The binder covers a patch of β-strands, neighbouring loops and one side of a helix on a DDE-type integrase/transposase/recombinase from Bacteroidota. This surface offers tyrosines and aliphatic side chains for packing, along with backbone groups for hydrogen bonding. The binder is a nanobody, with three recognition loops called CDR1, CDR2 and CDR3. All complexes described here are computer models, so their binding outcomes are predicted rather than measured.

Target sequence: MDIERPDSVWVSDITYVGTRTNPSYLALVTDAYSKKIVGYNVSTSLSVDGSLKALKMALNNRKQRQYPLIHHSDRGLQYCSNDYQKLLNDNDITPSRTPTKIQ

Starting nanobody: QVQLQESGGGLVQAGGSLRLSCAASGSTSNILIMGWYRQAPGKQRELVAHSNIDGNTMYADSVKGRFTISRDNAKNTVYLQMNSLKPEDTAVYYCNAIRRIRRGYAPDYWGQGTQVTVSS

The two are predicted to dock like this:
Amino acid sequence: MDIERPDSVWVSDITYVGTRTNPSYLALVTDAYSKKIVGYNVSTSLSVDGSLKALKMALNNRKQRQYPLIHHSDRGLQYCSNDYQKLLNDNDITPSRTPTKIQ
Amino acid sequence: QVQLQESGGGLVQAGGSLRLSCAASGSTSNILIMGWYRQAPGKQRELVAHSNIDGNTMYADSVKGRFTISRDNAKNTVYLQMNSLKPEDTAVYYCNAIRRIRRGYAPDYWGQGTQVTVSS
């Protein structure tokens, strides 16, 4: 897929940034063209709420809606959740997720 | 490595204000996200606010409209302006920073904390 401008493809991921005794998770929404973090959330758990907060931040920062926007992620529970998918759909964002592994 | 030094905590009456500061030192050129957490006695540490290097911010619902986070990238310092303080805001406030490294992100960094006590 050719990425020619900002707000064309967002990539989301959750990265562990804590320690064994103090867990901390960084949910990220990154613009694939500019490489800027357009949304994020730091939390002590892997709840869907953290991923939703990161996506809401990215939506508040979205500067153009003239071109299709694709949101790409893995198939983690957060990104497959009904709340996450509803937020994407309500904002006309097309989800893209890594394929399910085939035996 | 990154060292974080909090300041500005103290005792204040309900309705009052405090401003917390957190200065980062050490390997500060790649600090992407700085923020504040708090922990009241007997409770888990909870997010208060954070800011990334591009000026994007996020607040816990309980502090929205009362607290303002700001960041001075030149000084590697994050501030938390706390207005309309309530007894429920009483907690130890911890500064947190997340630094990008060549292969991802370092484990996050924490300050020692600063006590905020709001009396009724």

Residues are numbered sequentially along each chain, not by an antibody scheme. Each design is made from and compared with the template, the best design so far.

## Design 1: position 51

The CDR2 edit p.Ser51Arg ranks far higher than the starting nanobody and becomes the template. The starting sequence cannot be placed reliably on the target, whereas the variant can, with the backbone of Arg51 hydrogen-bonding to target Tyr40. Because this bond uses the main chain, it does not explain why arginine helps.

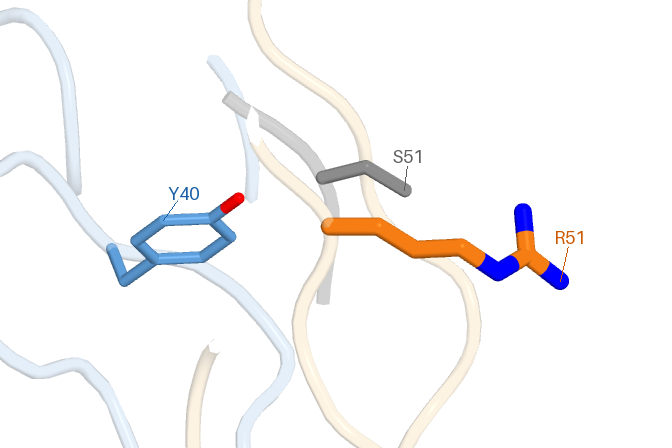
The edit p.Ser51Arg beside target Tyr40, with the old side chain gray, the new one orange and the target blue. The close-ups each come from a single predicted structure, whose polar contacts are dashed; the text goes by what most predictions agree on, which may be fewer bonds.

## Design 2: position 106

With p.Ala106Val in CDR3, the modelled interface deteriorates sharply. Ala106 forms a backbone-to-backbone hydrogen bond with target Tyr16, and the valine variant has no dependable binding geometry. Such bonds draw two chains close together, perhaps leaving too little room for a branched side chain.

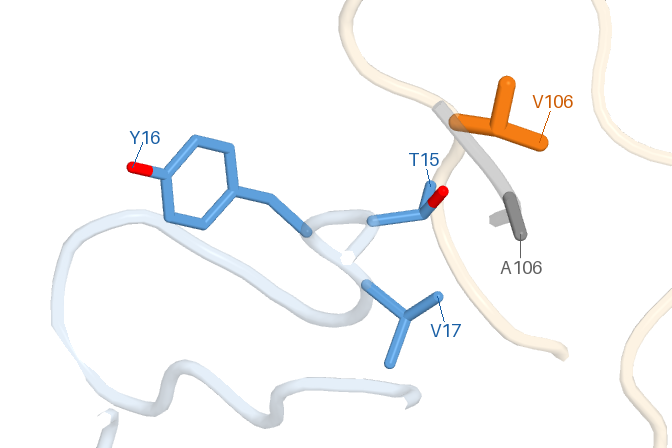
The edit p.Ala106Val near target Thr15, Tyr16 and Val17.

## Design 3: position 106

The alternative p.Ala106Pro also ranks far lower, and its placement is uncertain. Proline lacks a backbone NH, which could disrupt pairing with target Tyr16, but valine has that group and fares badly too. Added bulk or altered backbone shape could account for both results, and Ala106 stays.

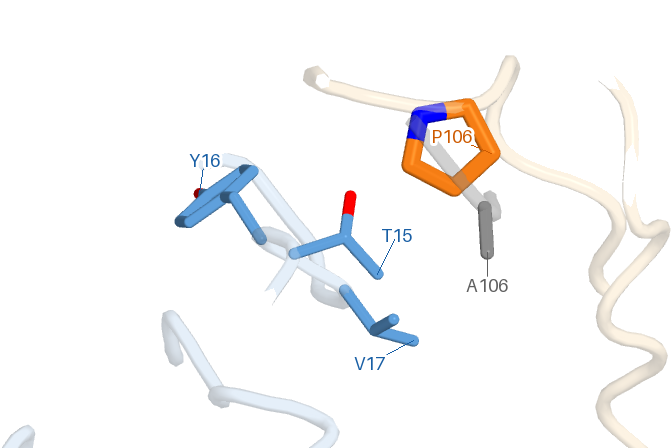
Target Thr15, Tyr16 and Val17 around p.Ala106Pro.

## Design 4: position 52

The CDR2 edit p.Asn52Ser is predicted to improve binding and is carried forward. Like asparagine, serine rests against target Tyr40, but it gives up a hydrogen bond to the backbone of target Ile37. Binder Asn56 also loses its bonds to that backbone and to target Asn61. These losses do not explain the gain, although a smaller residue may fit more comfortably.

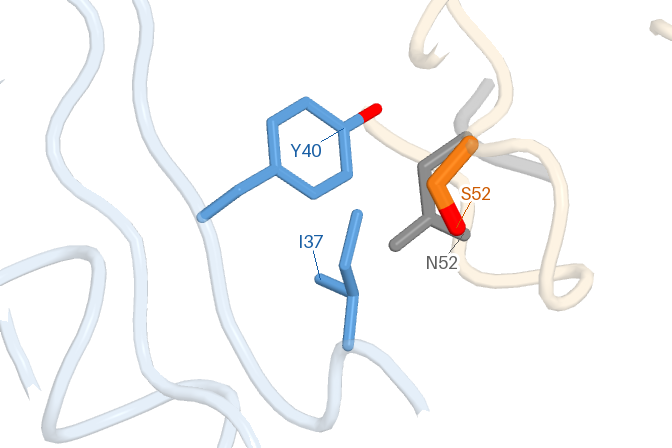
The edit p.Asn52Ser with target Ile37 and Tyr40.

## Design 5: position 103

In CDR3, p.Arg103Thr ranks about level with the template and is not adopted. Either side chain only grazes target Asp13, suggesting that this arginine's charge contributes little. New packing between binder Arg100 and target Leu28 brings no net benefit.

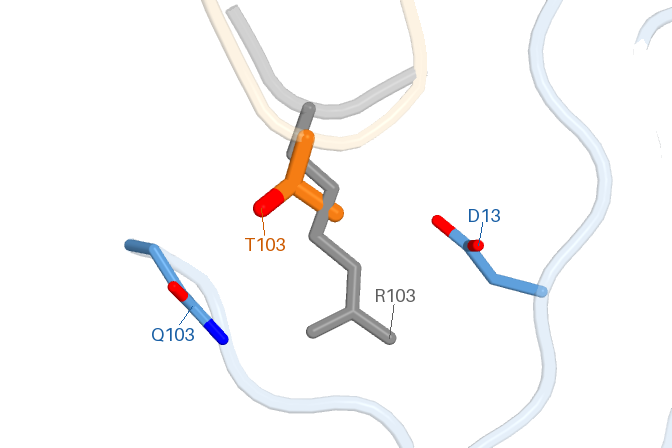
The edit p.Arg103Thr with target Asp13 and Gln103.

## Design 6: position 54

The CDR2 edit p.Asp54Leu is far inferior by the score and is discarded. Asp54 lies against target Lys36 and hydrogen-bonds to the backbone of target Ile37, while the leucine variant finds no convincing position. A hydrocarbon side chain can neither accept a hydrogen bond nor complement lysine's charge, which probably makes it a poor match for this target loop.

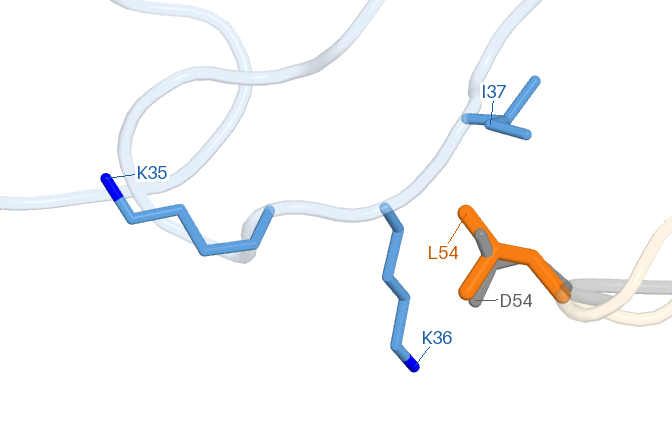
The p.Asp54Leu variant laid onto the template's pose, beside target Lys35, Lys36 and Ile37.

## Design 7: position 58

With p.Met58Thr in CDR2, the modelled interface improves, giving a new template. Methionine merely brushes target Tyr40, Asn41 and Met57, whereas threonine hydrogen-bonds to Tyr40 through both backbone and side chain. A short polar residue appears to serve this tyrosine better than a long, flexible one.

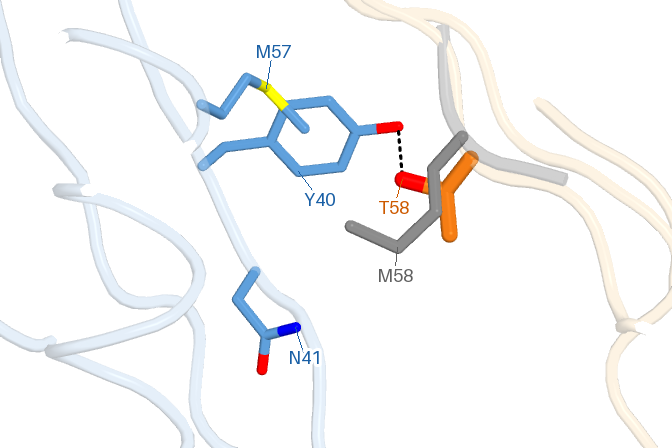
Target Tyr40, Asn41 and Met57 around p.Met58Thr.

## Design 8: position 54

The edit p.Asp54Asn is predicted to impair binding greatly, so aspartate stays. Asparagine keeps the contact with target Lys36 and the bond to the target Ile37 backbone, though it no longer packs against Ile37. Farther away, binder Gly104 and Ala106 lose their backbone bonds with target Tyr16, and binder Tyr105 loses its bond to the backbone of target Gly18. Since asparagine is similar in shape but neutral, the negative charge near Lys36 may matter. How the effect reaches CDR3 is unclear.

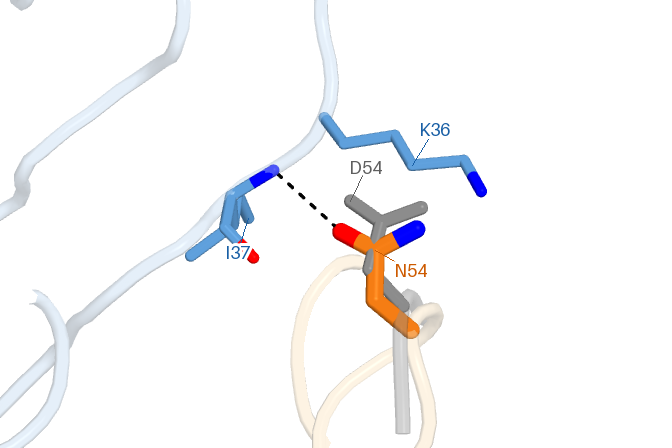
The edit p.Asp54Asn beside target Lys36 and Ile37.

## Design 9: position 108

The CDR3 edit p.Asp108Pro ranks far lower and is dropped. Asp108 sits against target Val17, but with proline the complex cannot be modelled with confidence. The ring may force an unsuitable loop shape, although losing the aspartate could also be responsible.

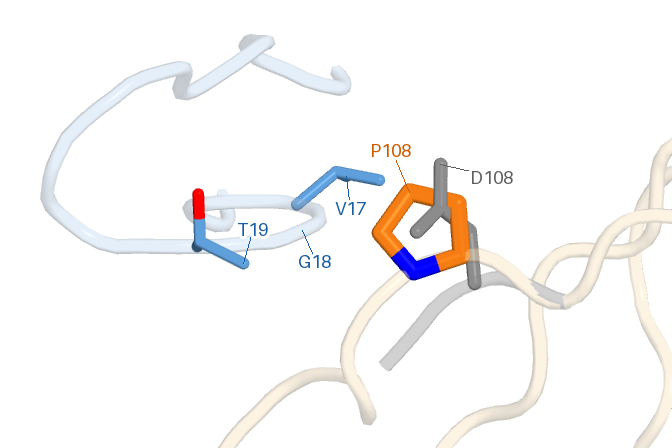
The p.Asp108Pro variant laid onto the template's pose, near target Val17, Gly18 and Thr19.

## Design 10: position 100

Also in CDR3, p.Arg100Pro is inferior by the score and is not kept. Arg100 forms a salt bridge with target Asp13, whereas proline makes no lasting contact. Binder Tyr105 gains packing against target Val17, Thr19 and Arg20 but loses its bond to the Gly18 backbone, and binder Gly104 no longer pairs with target Tyr16. The added packing apparently cannot repay the lost polar interactions.

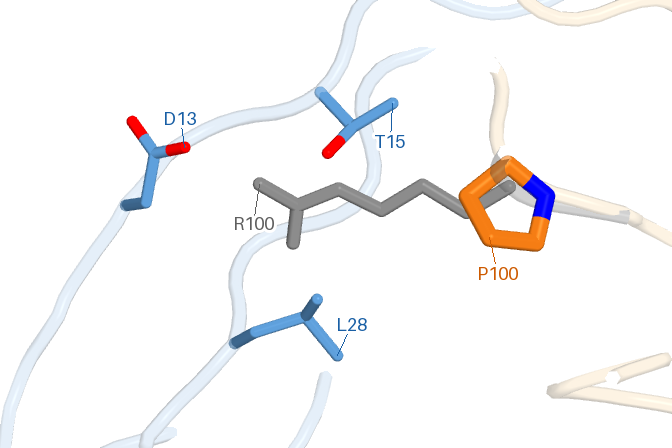
The edit p.Arg100Pro with target Asp13, Thr15 and Leu28.

## Design 11: positions 54 and 108

When p.Asp54Thr and p.Asp108Gly are combined, the design ranks far lower, and neither edit is retained. The template's aspartates engage target Lys36 and Ile37 from CDR2 and target Val17 from CDR3, while the variant has no trustworthy placement. Both edits remove a negative charge, and glycine may loosen its loop, but their effects cannot be separated.

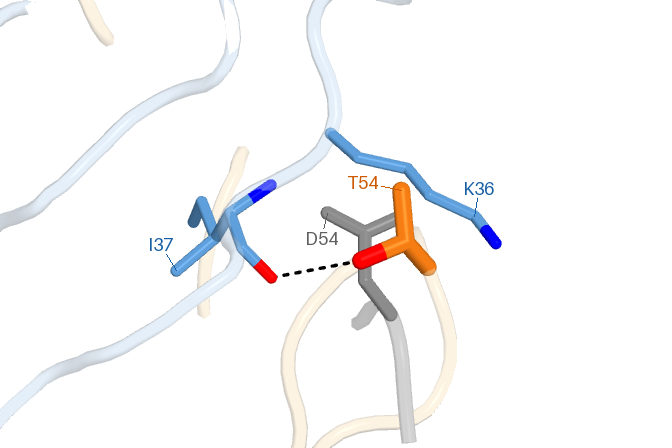
The edit p.Asp54Thr beside target Lys36 and Ile37.

## Design 12: position 33

The CDR1 edit p.Ile33Arg is predicted to impair binding severely and is set aside. Ile33 nestles against target Leu26 and Tyr40, and with arginine the binding arrangement becomes uncertain. This largely nonpolar patch probably accommodates a long, charged side chain poorly.

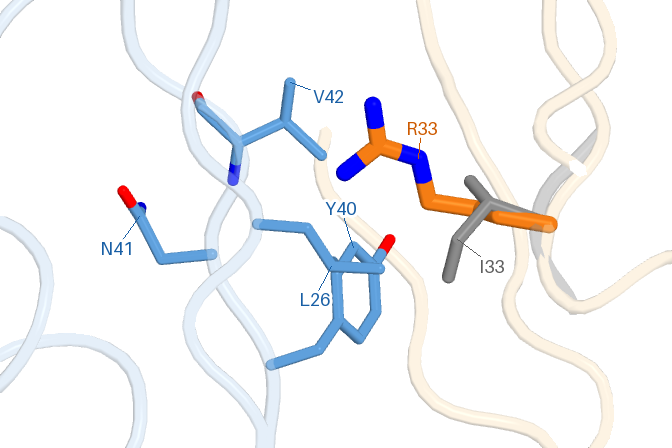
The p.Ile33Arg variant laid onto the template's pose, with target Leu26, Tyr40, Asn41 and Val42.

## Design 13: positions 53 and 107

Together, p.Ile53Lys in CDR2 and p.Pro107Glu in CDR3 are superior by the score, and both enter the template. Where Ile53 only skims target Ile37, lysine packs against it and hydrogen-bonds to the backbone of target Lys35. Pro107 has no persistent contact, and glutamate lightly meets target Val17 and Gly18.

Elsewhere, binder Ser52 gains packing with target Ile37, and binder Ala106 with target Val17. Binder His50 loses its packing with target Val42, and binder Tyr105 its bond to the target Gly18 backbone. Lysine's new contacts are suggestive, but neither edit can be credited alone.

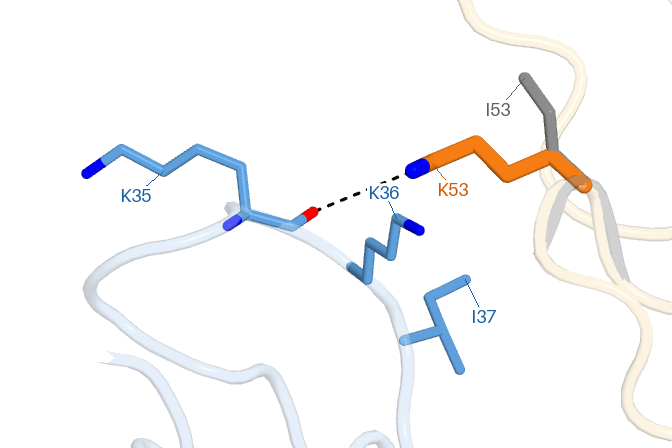
Target Lys35, Lys36 and Ile37 around p.Ile53Lys.

## Design 14: position 104

The CDR3 edit p.Gly104Asn leaves the ranking essentially unchanged, and glycine stays. Both residues make the backbone-to-backbone hydrogen bond with target Tyr16, which evidently does not require glycine's flexibility.

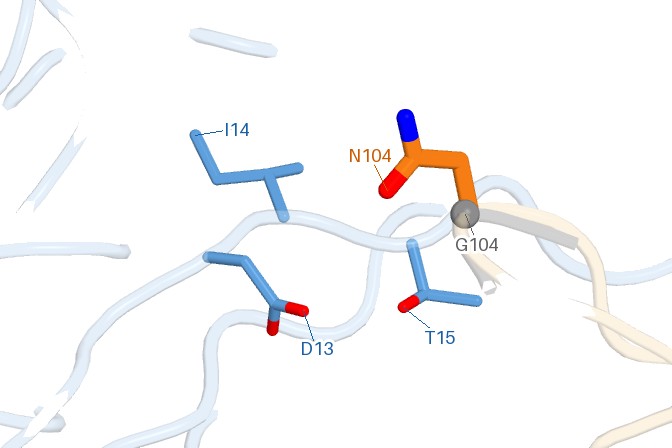
The edit p.Gly104Asn near target Asp13, Ile14 and Thr15.

## Design 15: position 99

With p.Arg99Gln in CDR3, predicted binding is about the same, and the template stands. Neither residue stays in contact with the target, consistent with the charge being dispensable here.

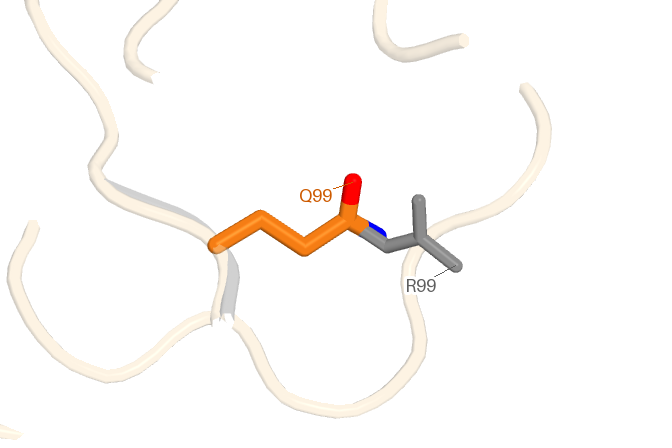
The edit p.Arg99Gln, with no target residue close enough to draw.

## Design 16: position 104

The edit p.Gly104Thr is comparable to the template by the score and is not adopted. The backbone bond with target Tyr16 survives, and the backbone of binder Arg103 gains a hydrogen bond to target Thr15 without evident benefit. Unlike position 106, this site accepts a β-branched residue.

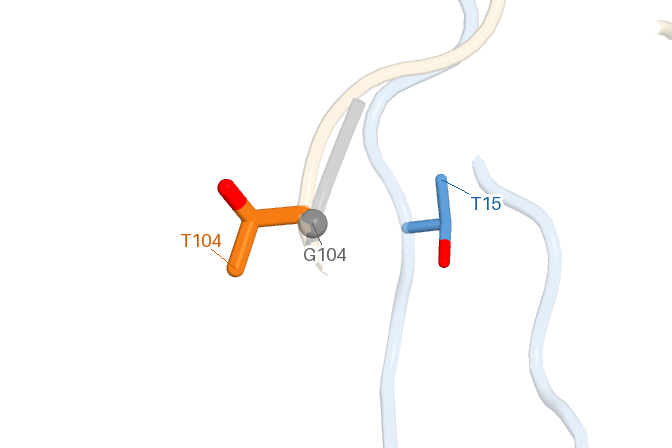
The edit p.Gly104Thr beside target Thr15.

## What the target wants

The best overall is design 13, which ranks far higher than the start and has a confidently predicted interface. It carries p.Ser51Arg, p.Asn52Ser, p.Ile53Lys, p.Met58Thr and p.Pro107Glu.

Final nanobody: QVQLQESGGGLVQAGGSLRLSCAASGSTSNILIMGWYRQAPGKQRELVAHRSKDGNTTYADSVKGRFTISRDNAKNTVYLQMNSLKPEDTAVYYCNAIRRIRRGYAEDYWGQGTQVTVSS

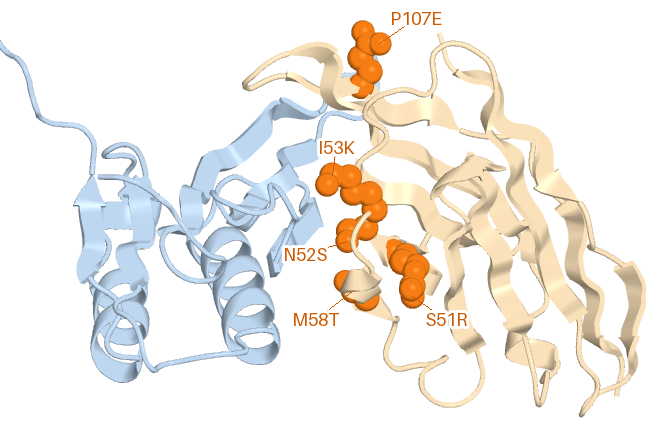
The final complex, with the target pale blue, the binder pale orange and side chains that differ from the start as orange spheres.

The predictions favor a binder that surrounds target Tyr40, using nonpolar Ile33, small Ser52 and Asn56 for packing, and His50 and Thr58 for hydrogen bonds. They also favor arginine over serine at binder position 51, although the final contacts do not show why. Against the target loop from Lys35 to Ile37, they prefer negatively charged Asp54. Neighbouring Lys53 reaches that loop's backbone and is favored in combination with Glu107.

Along target Tyr16 to Gly18, the models favor backbone pairing through binder Gly104 and a small Ala106. Binder Ile98, Tyr105 and Asp108 add packing there. Arg100 is preferred to proline, though its salt bridge is not among the final contacts. Binder positions 99, 103 and 104 tolerate the polar replacements tried.

The predictions argue against arginine at binder position 33, neutral residues at 54, extra bulk at 106, and proline at 100, 106 or 108.